The target is the regulatory protein ArsR.

Its sequence: MDAITLLKCLGDSTRLRILLLTLEESELCVCELVEALELSQPKISRHLALMKTANLLNDRRQGQWIHYRINDALPKWALNIIDNAAEGYQEELAFDKARLAKMGDRPERVIKCCNND

The starting nanobody, numbered sequentially along the chain: ELQLVESGGGLVQAGGSLTVSCAASGFDSFIPEMGWSRQAPGKERELVAAIKASVFTTYADTVKGRFTISRDNAKNTLYLQMNSLKPEDTAMYYCAARTGVNAPIADGRGVYWGQGTQVTVSG

Predicted complex (target, then binder):
Amino acid sequence: MDAITLLKCLGDSTRLRILLLTLEESELCVCELVEALELSQPKISRHLALMKTANLLNDRRQGQWIHYRINDALPKWALNIIDNAAEGYQEELAFDKARLAKMGDRPERVIKCCNND
Amino acid sequence: ELQLVESGGGLVQAGGSLTVSCAASGFDSFIPEMGWSRQAPGKERELVAAIKASVFTTYADTVKGRFTISRDNAKNTLYLQMNSLKPEDTAMYYCAARTGVNAPIADGRGVYWGQGTQVTVSG
Repeated sequence: MDAITLLKCLGDSTRLRILLLTLEESELCVCELVEALELSQPKISRHLALMKTANLLNDRRQGQWIHYRINDALPKWALNIIDNAAEGYQEELAFDKARLAKMGDRPERVIKCCNND
Repeated sequence: ELQLVESGGGLVQAGGSLTVSCAASGFDSFIPEMGWSRQAPGKERELVAAIKASVFTTYADTVKGRFTISRDNAKNTLYLQMNSLKPEDTAMYYCAARTGVNAPIADGRGVYWGQGTQVTVSG
């Protein structure tokens, strides 16, 4: 991870919203992000792929769905930048958080939305 | 090593306000999540409030609207502003911190605790 790669990823509103929601929730799947951001699944998936390639997110499979988490190997300087970005984006993020909250709590919302076991 | 030192506890009349604080020190200047728990005599410790990063707050239903958690990352200090205090808020208040980004402090795993600060609310 270098600073330019991080800043280019954060310089997009969709990727910033994905990152900050994932930081708050610890883990999110595509269907949760689709509902929270009100964007199409193909658009969300494209941004997730970019963020995974940049080593911002790690994924894990559960059934046919993929869950995303913050890469816990990120250096402290990168986590500090992300934290400062969160401070400057709270008003806009609040709408995404409200929509996510309407889906209910984990694990139930995951069972309905992301888990096809 | 991560060390958490609480301060600001004391005796306060019901309806009053009090701010408790927690100074954090250790190897890592970034602490992904911090929080406050409390334990009254004869009761189990309960999570009161948590803050992930600098801004993502969670509150117990019993304190929503009365308590405000915040942190100052420049000073590595956590705060709990307690307003409209009730005798039921009387407890030892413990600062907590977790160093991993991917699990909430409520899970209890990898949580560091302070020694606590006593808050006593007289009716």

Every structure and every change in binding described here comes from computation, and none has been confirmed by measurement.

We begin in the binder's CDR3, where Pro104 only grazes the target's Ser26. What's the binding outcome of Pro104Arg? A large predicted improvement, and this becomes the best design so far. The arginine hydrogen-bonds to the backbone of target Glu25, and the backbone of binder Asn102 gains a hydrogen bond to Ser26, although binder Lys52 stops resting against target Glu24. Removing the rigid proline may let the loop settle more closely, so the benefit need not come from charge.

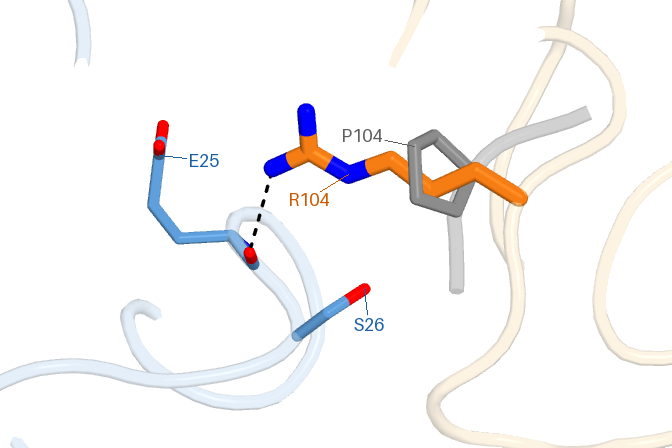
Pro104Arg, with the old side chain in gray, the new one in orange and target Glu25 and Ser26 in blue. In every panel, a dashed line is a polar contact in that particular model; the text follows the consensus of the predictions, so the two can differ.

In CDR2, Phe56 lies against the target's Leu20, Leu23, Glu24, Ala86 and Leu93. What's the likely effect of Phe56Leu? Likely a large loss in binding, so phenylalanine stays. The variant cannot be placed reliably on the target. Leucine is hydrophobic too, but it is probably too small to cover this largely nonpolar patch of helices.

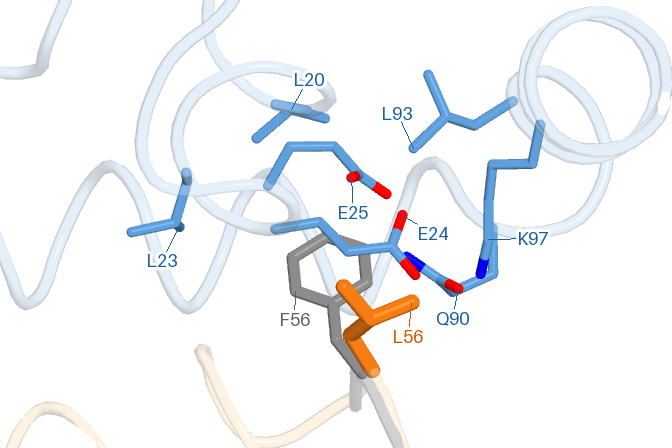
Phe56Leu laid onto the earlier design's pose, near target Leu20, Leu23, Glu24 and Leu93.

In CDR1, Ser29 brushes the target's Lys76 and Asn80, while Phe30 leans on Leu79, Asn80 and Asp83. Is Ser29Gly with Phe30Leu a neutral change as far as binding goes? No, it's predicted to be beneficial, and both replacements join Arg104 in the best design so far. Gly29 keeps a faint touch on Lys76, and Leu30 rests only on Asp83. These reduced contacts don't explain the gain, and we cannot credit either replacement alone.

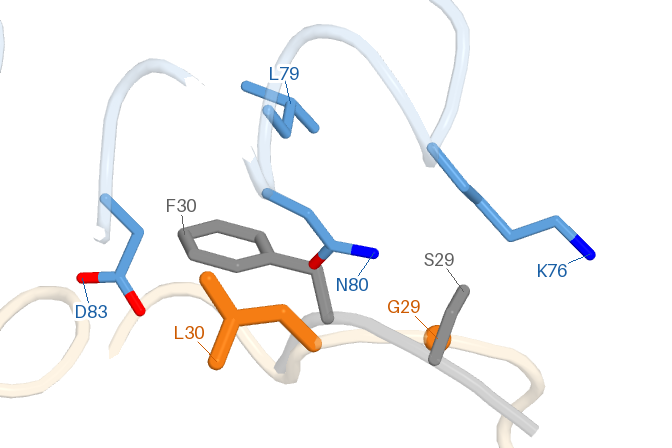
Ser29Gly and Phe30Leu beside target Lys76, Leu79, Asn80 and Asp83.

Back in CDR3, Asn102 fits against the target's Arg69 and Ile70, hydrogen-bonds to the Ile70 backbone and uses its own backbone to bond with Ser26. What does Asn102Tyr do to binding? It brings a large predicted reduction, and we keep asparagine. No dependable pose emerges. A bulky ring presumably cannot reproduce the way a short amide meets the backbone of a strand.

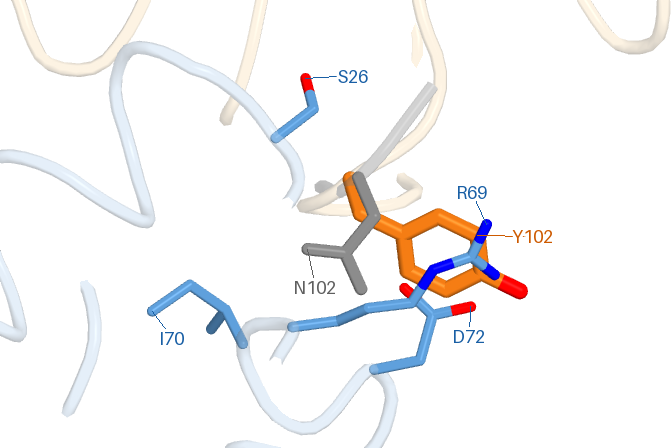
Asn102Tyr with target Ser26, Arg69, Ile70 and Asp72.

Asp28, in CDR1, lies against the target's Lys76 and forms a salt bridge with it. What should we expect from Asp28Tyr? Likely a large loss in binding, so aspartate remains. The nanobody is modelled in a different pose, with the tyrosine against target Gln62 and Pro107. This suggests that the charge pair helps hold the original orientation.

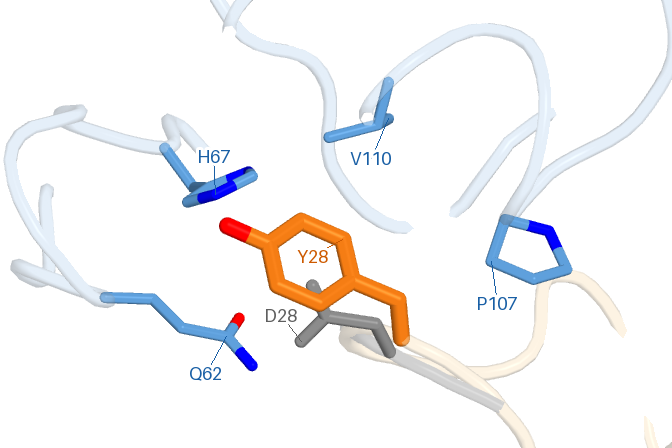
Asp28Tyr near target Gln62, His67, Pro107 and Val110, with the old binder laid onto the new pose.

Recall that the binder's Phe56 covers the patch around target Leu20, Leu23 and Leu93. Is Phe56Lys neutral for binding? No, it's predicted to be strongly detrimental, and it is dropped. The pose changes, and the lysine forms a salt bridge with target Glu87. Burying a charge among leucines is costly, which may be why the side chain ends up elsewhere.

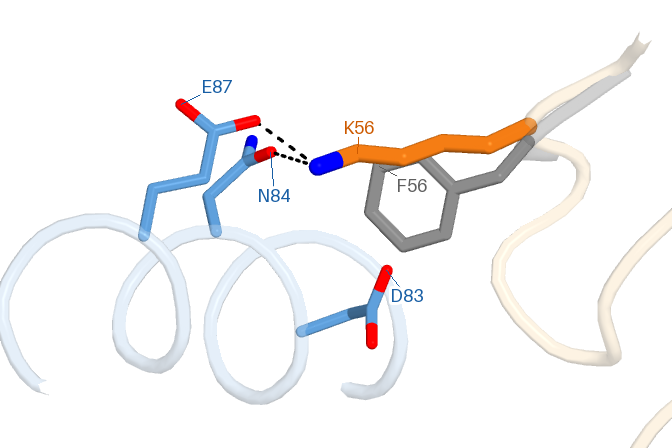
Phe56Lys near target Asp83, Asn84 and Glu87, with the old binder laid onto the new pose.

Ser54, in CDR2, hydrogen-bonds to the target's Asp83 through its backbone and its hydroxyl. What's the binding outcome of Ser54Lys? A predicted reduction, so serine stays. The lysine lies along Asp83 and hydrogen-bonds to target Asn84, while the backbone of binder Asn102 gains a bond to target Arg69. You might expect a salt bridge to Asp83, but lysine seems to overshoot a partner that little serine meets closely.

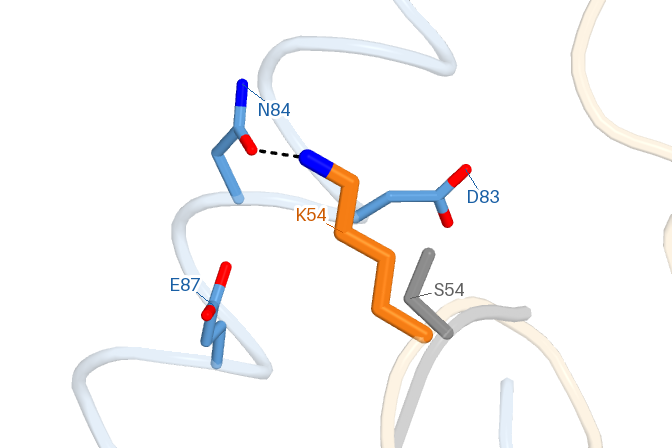
Ser54Lys beside target Asp83, Asn84 and Glu87.

Next door, the binder's Val55 nestles against Ala86, Glu87 and Gln90 on a target helix. What's the likely effect of Val55Ala? Likely a steep loss in binding, and we retain valine. The variant has no convincing placement on the target. Alanine lacks valine's branching methyl groups and probably leaves this stretch of helix poorly covered.

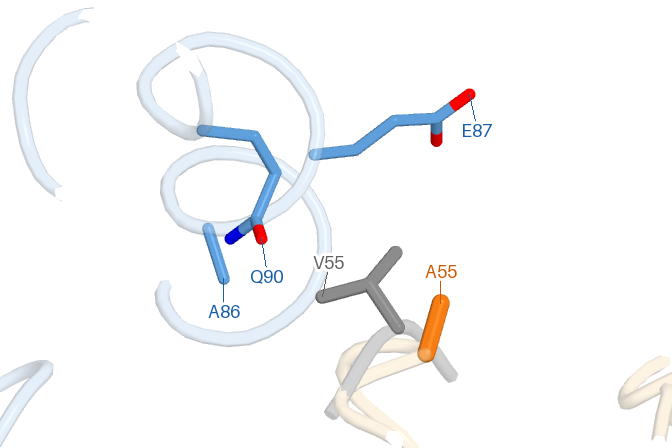
Val55Ala laid onto the earlier design's pose, with target Ala86, Glu87 and Gln90.

Also in CDR2, Lys52 touches the target's Leu23 and hydrogen-bonds to that residue's backbone and to Ser26. Does Lys52Asp leave binding as it is? No, the prediction is that it does great harm, so lysine stays. The pose is too uncertain to read. Aspartate is shorter, oppositely charged and a hydrogen-bond acceptor, so it probably cannot serve where a long donor reaches a backbone carbonyl.

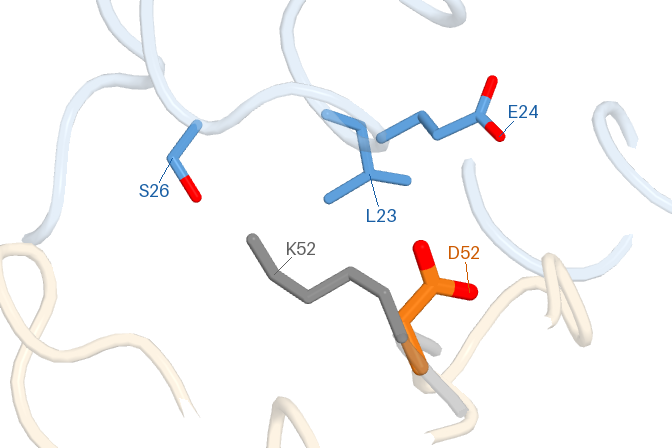
Lys52Asp laid onto the earlier design's pose, with target Leu23, Glu24 and Ser26.

This step changes two binder loops, at Phe56 on the target's leucine patch and at Asn102 beside target Ser26, Arg69 and Ile70. What's the binding outcome of Phe56Lys with Asn102Trp? A large computed reduction, and neither is kept. No trustworthy pose is found. Phe56Lys already fares badly alone, so we cannot tell what the tryptophan contributes.

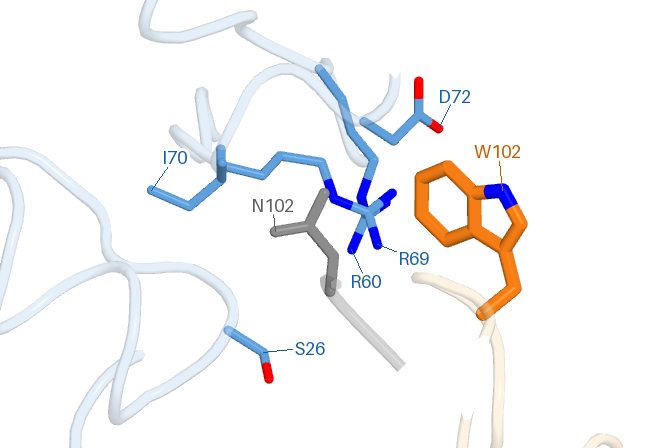
Asn102Trp laid onto the earlier design's pose, near target Ser26, Arg60, Arg69 and Ile70.

Arginine has a flat end group, a little like the ring that binder Phe56 lays against target Leu20, Leu23 and Leu93. What's the likely effect of Phe56Arg? Likely a large loss in binding, leaving the best design so far unchanged. In an altered pose, the arginine lies against target Asp83 and Glu87, forming a salt bridge with Asp83 and a hydrogen bond to its backbone. As with lysine, new polar contacts apparently do not repay the loss of nonpolar packing.

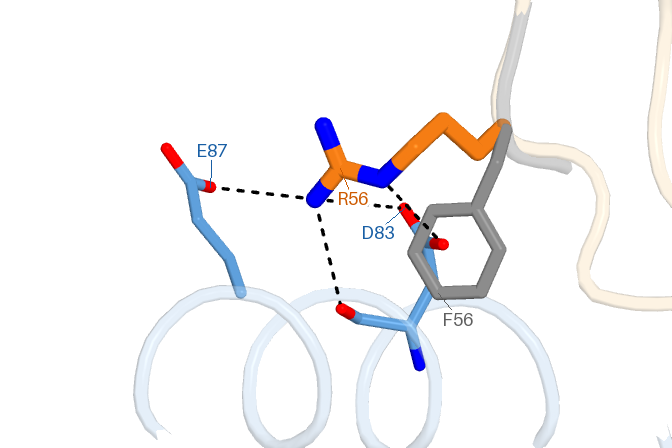
Phe56Arg near target Asp83 and Glu87, with the old binder laid onto the new pose.

The binder's Gly29 just skims target Lys76, while its Phe56 sits among the target's leucines, Glu24 and Ala86. Is Gly29Asn with Phe56Tyr a neutral change? No, it's predicted to be very detrimental, and both are set aside. The variant's position on the target is unresolved. A hydroxyl may be unwelcome in the patch, or CDR1 may need glycine's flexibility, but this step cannot separate those possibilities.

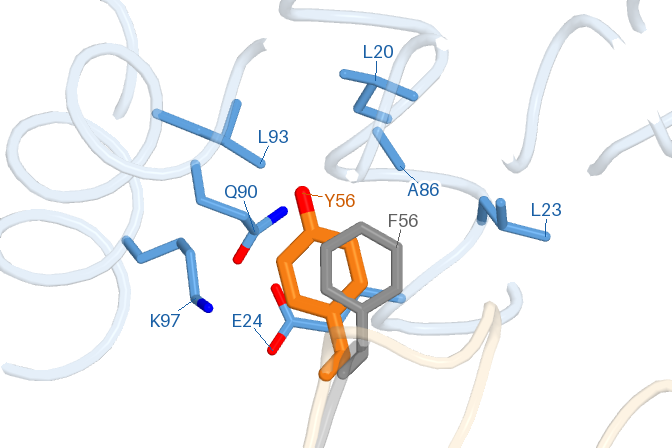
Phe56Tyr laid onto the earlier design's pose, among target Leu20, Leu23, Glu24, Ala86 and Leu93.

In CDR1, Leu30 rests on the target's Asp83. What becomes of binding with Leu30Pro? It is predicted to fall sharply, so leucine stays. Proline touches target Asn80 instead, and binder Ser54 loses its backbone and side-chain hydrogen bonds to Asp83. Proline's constrained backbone may reshape CDR1 enough to disturb how the neighbouring loop meets the helix.

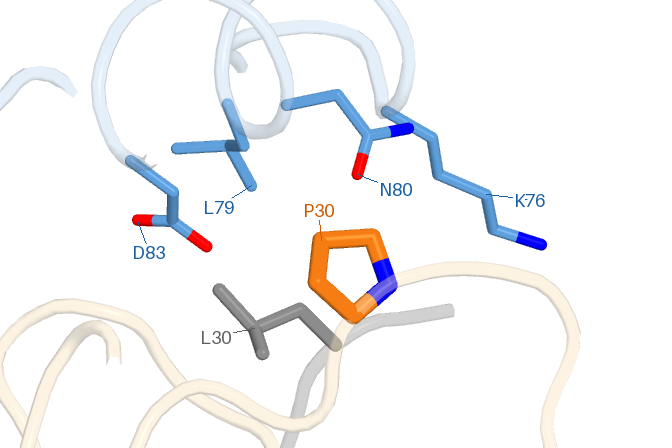
Leu30Pro beside target Lys76, Leu79, Asn80 and Asp83.

Consider again the binder's Asn102, which lies by target Arg69 and bonds to Ser26 and the Ile70 backbone. What's the likely effect of Asn102Asp? Likely a large loss in binding, and asparagine is retained. There is no reliable pose to inspect. Aspartate has nearly the same shape but lacks the amide NH2 that can donate to a backbone carbonyl. Taken with the tyrosine result, this suggests that the site needs both compactness and a donor.

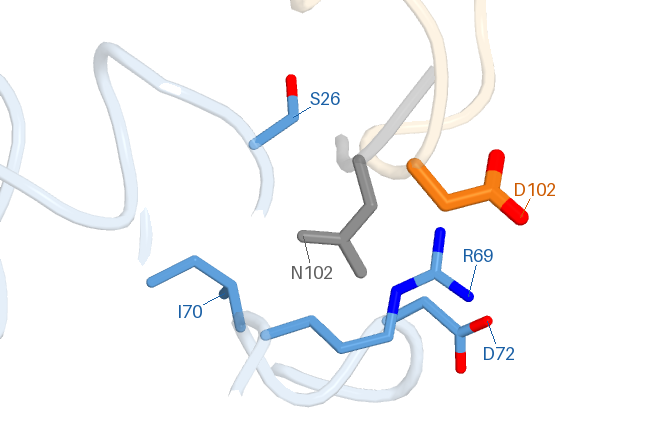
Asn102Asp laid onto the earlier design's pose, with target Ser26, Arg69, Ile70 and Asp72.

Now take a larger aromatic ring where binder Phe56 meets target Leu20, Leu23, Glu24, Ala86 and Leu93. Is Phe56Trp neutral as far as binding goes? No, it's computed to be strongly detrimental, so phenylalanine stays. Tryptophan keeps most of that packing and adds a hydrogen bond to Glu24, but no longer touches Leu93. The larger ring may sit awkwardly, though the contacts hardly explain so large a drop.

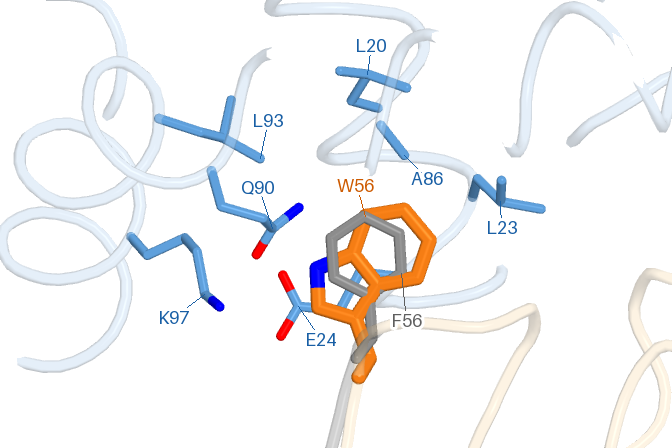
Phe56Trp among target Leu20, Leu23, Glu24, Ala86 and Leu93.

Side by side in CDR2, Val55 covers target Ala86, Glu87 and Gln90, and Phe56 covers the leucine patch. What's the binding outcome of Val55Ser with Phe56Lys? A large predicted reduction, and the pair is discarded. The nanobody adopts another pose, in which the serine hydrogen-bonds to target Lys76 and the lysine forms a salt bridge with Glu87. Losing nonpolar surface is a plausible cause, although the serine's share is unknown.

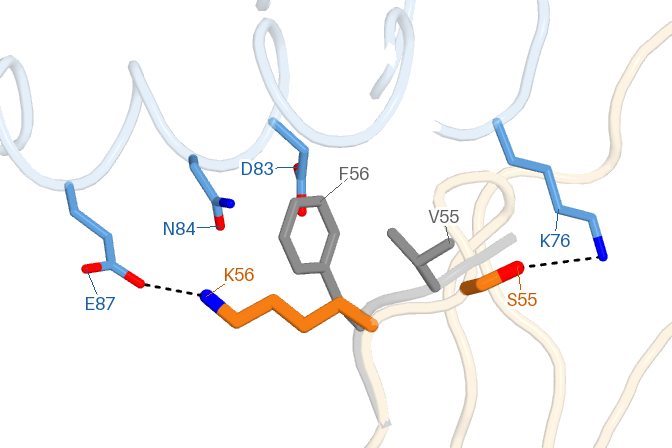
Val55Ser and Phe56Lys near target Lys76, Asp83, Asn84 and Glu87, with the old binder laid onto the new pose.

In the best design so far, Arg104 now simply rests against the target's Ser26, while Phe56 occupies the leucine patch. What's the likely effect of Phe56Trp with Arg104Tyr? Likely a large loss in binding, so neither is carried forward. Tryptophan again bonds to target Glu24 and misses Leu93, while tyrosine lies against Ser26 and hydrogen-bonds to it and to the Glu25 backbone.

Elsewhere, binder Phe27 meets target Lys76, and the binder's Leu30 backbone and Asn102 gain hydrogen bonds to target Asn80 and Asp72, respectively. Binder Asp28, however, loses its packing and salt bridge with Lys76, and binder Val101 parts from Asp72. Since Phe56Trp fares badly by itself, we cannot judge the tyrosine separately.

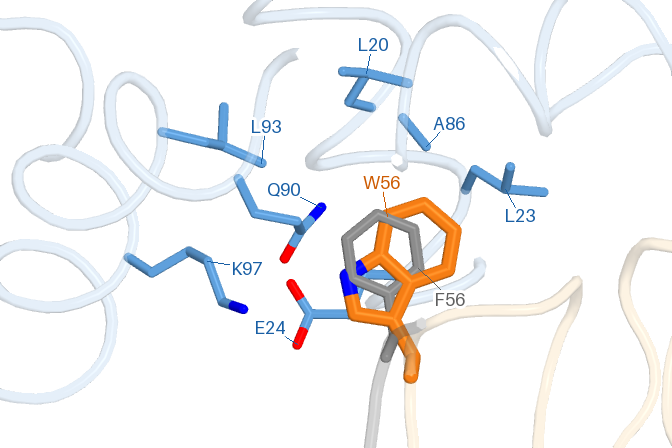
Phe56Trp with target Leu20, Leu23, Glu24, Ala86, Gln90 and Leu93.

So which design comes out best overall? The one carrying Ser29Gly, Phe30Leu and Pro104Arg, which is predicted to bind far better than the start and has a confidently modelled interface.

Its sequence: ELQLVESGGGLVQAGGSLTVSCAASGFDGLIPEMGWSRQAPGKERELVAAIKASVFTTYADTVKGRFTISRDNAKNTLYLQMNSLKPEDTAMYYCAARTGVNARIADGRGVYWGQGTQVTVSG

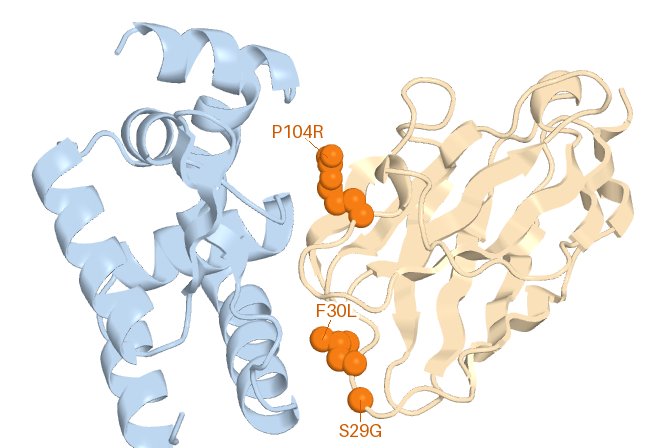
The whole final complex, with the target in pale blue, the binder in pale orange and the side chains that differ from the start as orange spheres.

What, then, does this target want from a binder? The predictions favor a CDR2 that fits closely against its helices: phenylalanine at 56 on the patch around target Leu20, Leu23 and Leu93, a branched nonpolar valine at 55, a small hydrogen-bonding serine at 54 for target Asp83, and a long donor, lysine, at 52 for target Leu23 and Ser26. In CDR3 they favor a compact amide at 102 facing the target's Ile70 backbone, with binder Val101 packed alongside, and arginine over proline at 104. In CDR1 they favor an acid at 28 opposite target Lys76, and glycine and leucine together at 29 and 30.

They argue against shrinking, enlarging or charging the binder's side chain at 56, trimming 55, putting lysine at 54, reversing the charge at 52, placing an acid or a bulky ring at 102, and introducing tyrosine at 28 or proline at 30. In these models, a new hydrogen bond or salt bridge does not make up for disturbing the contacts that carry the interface.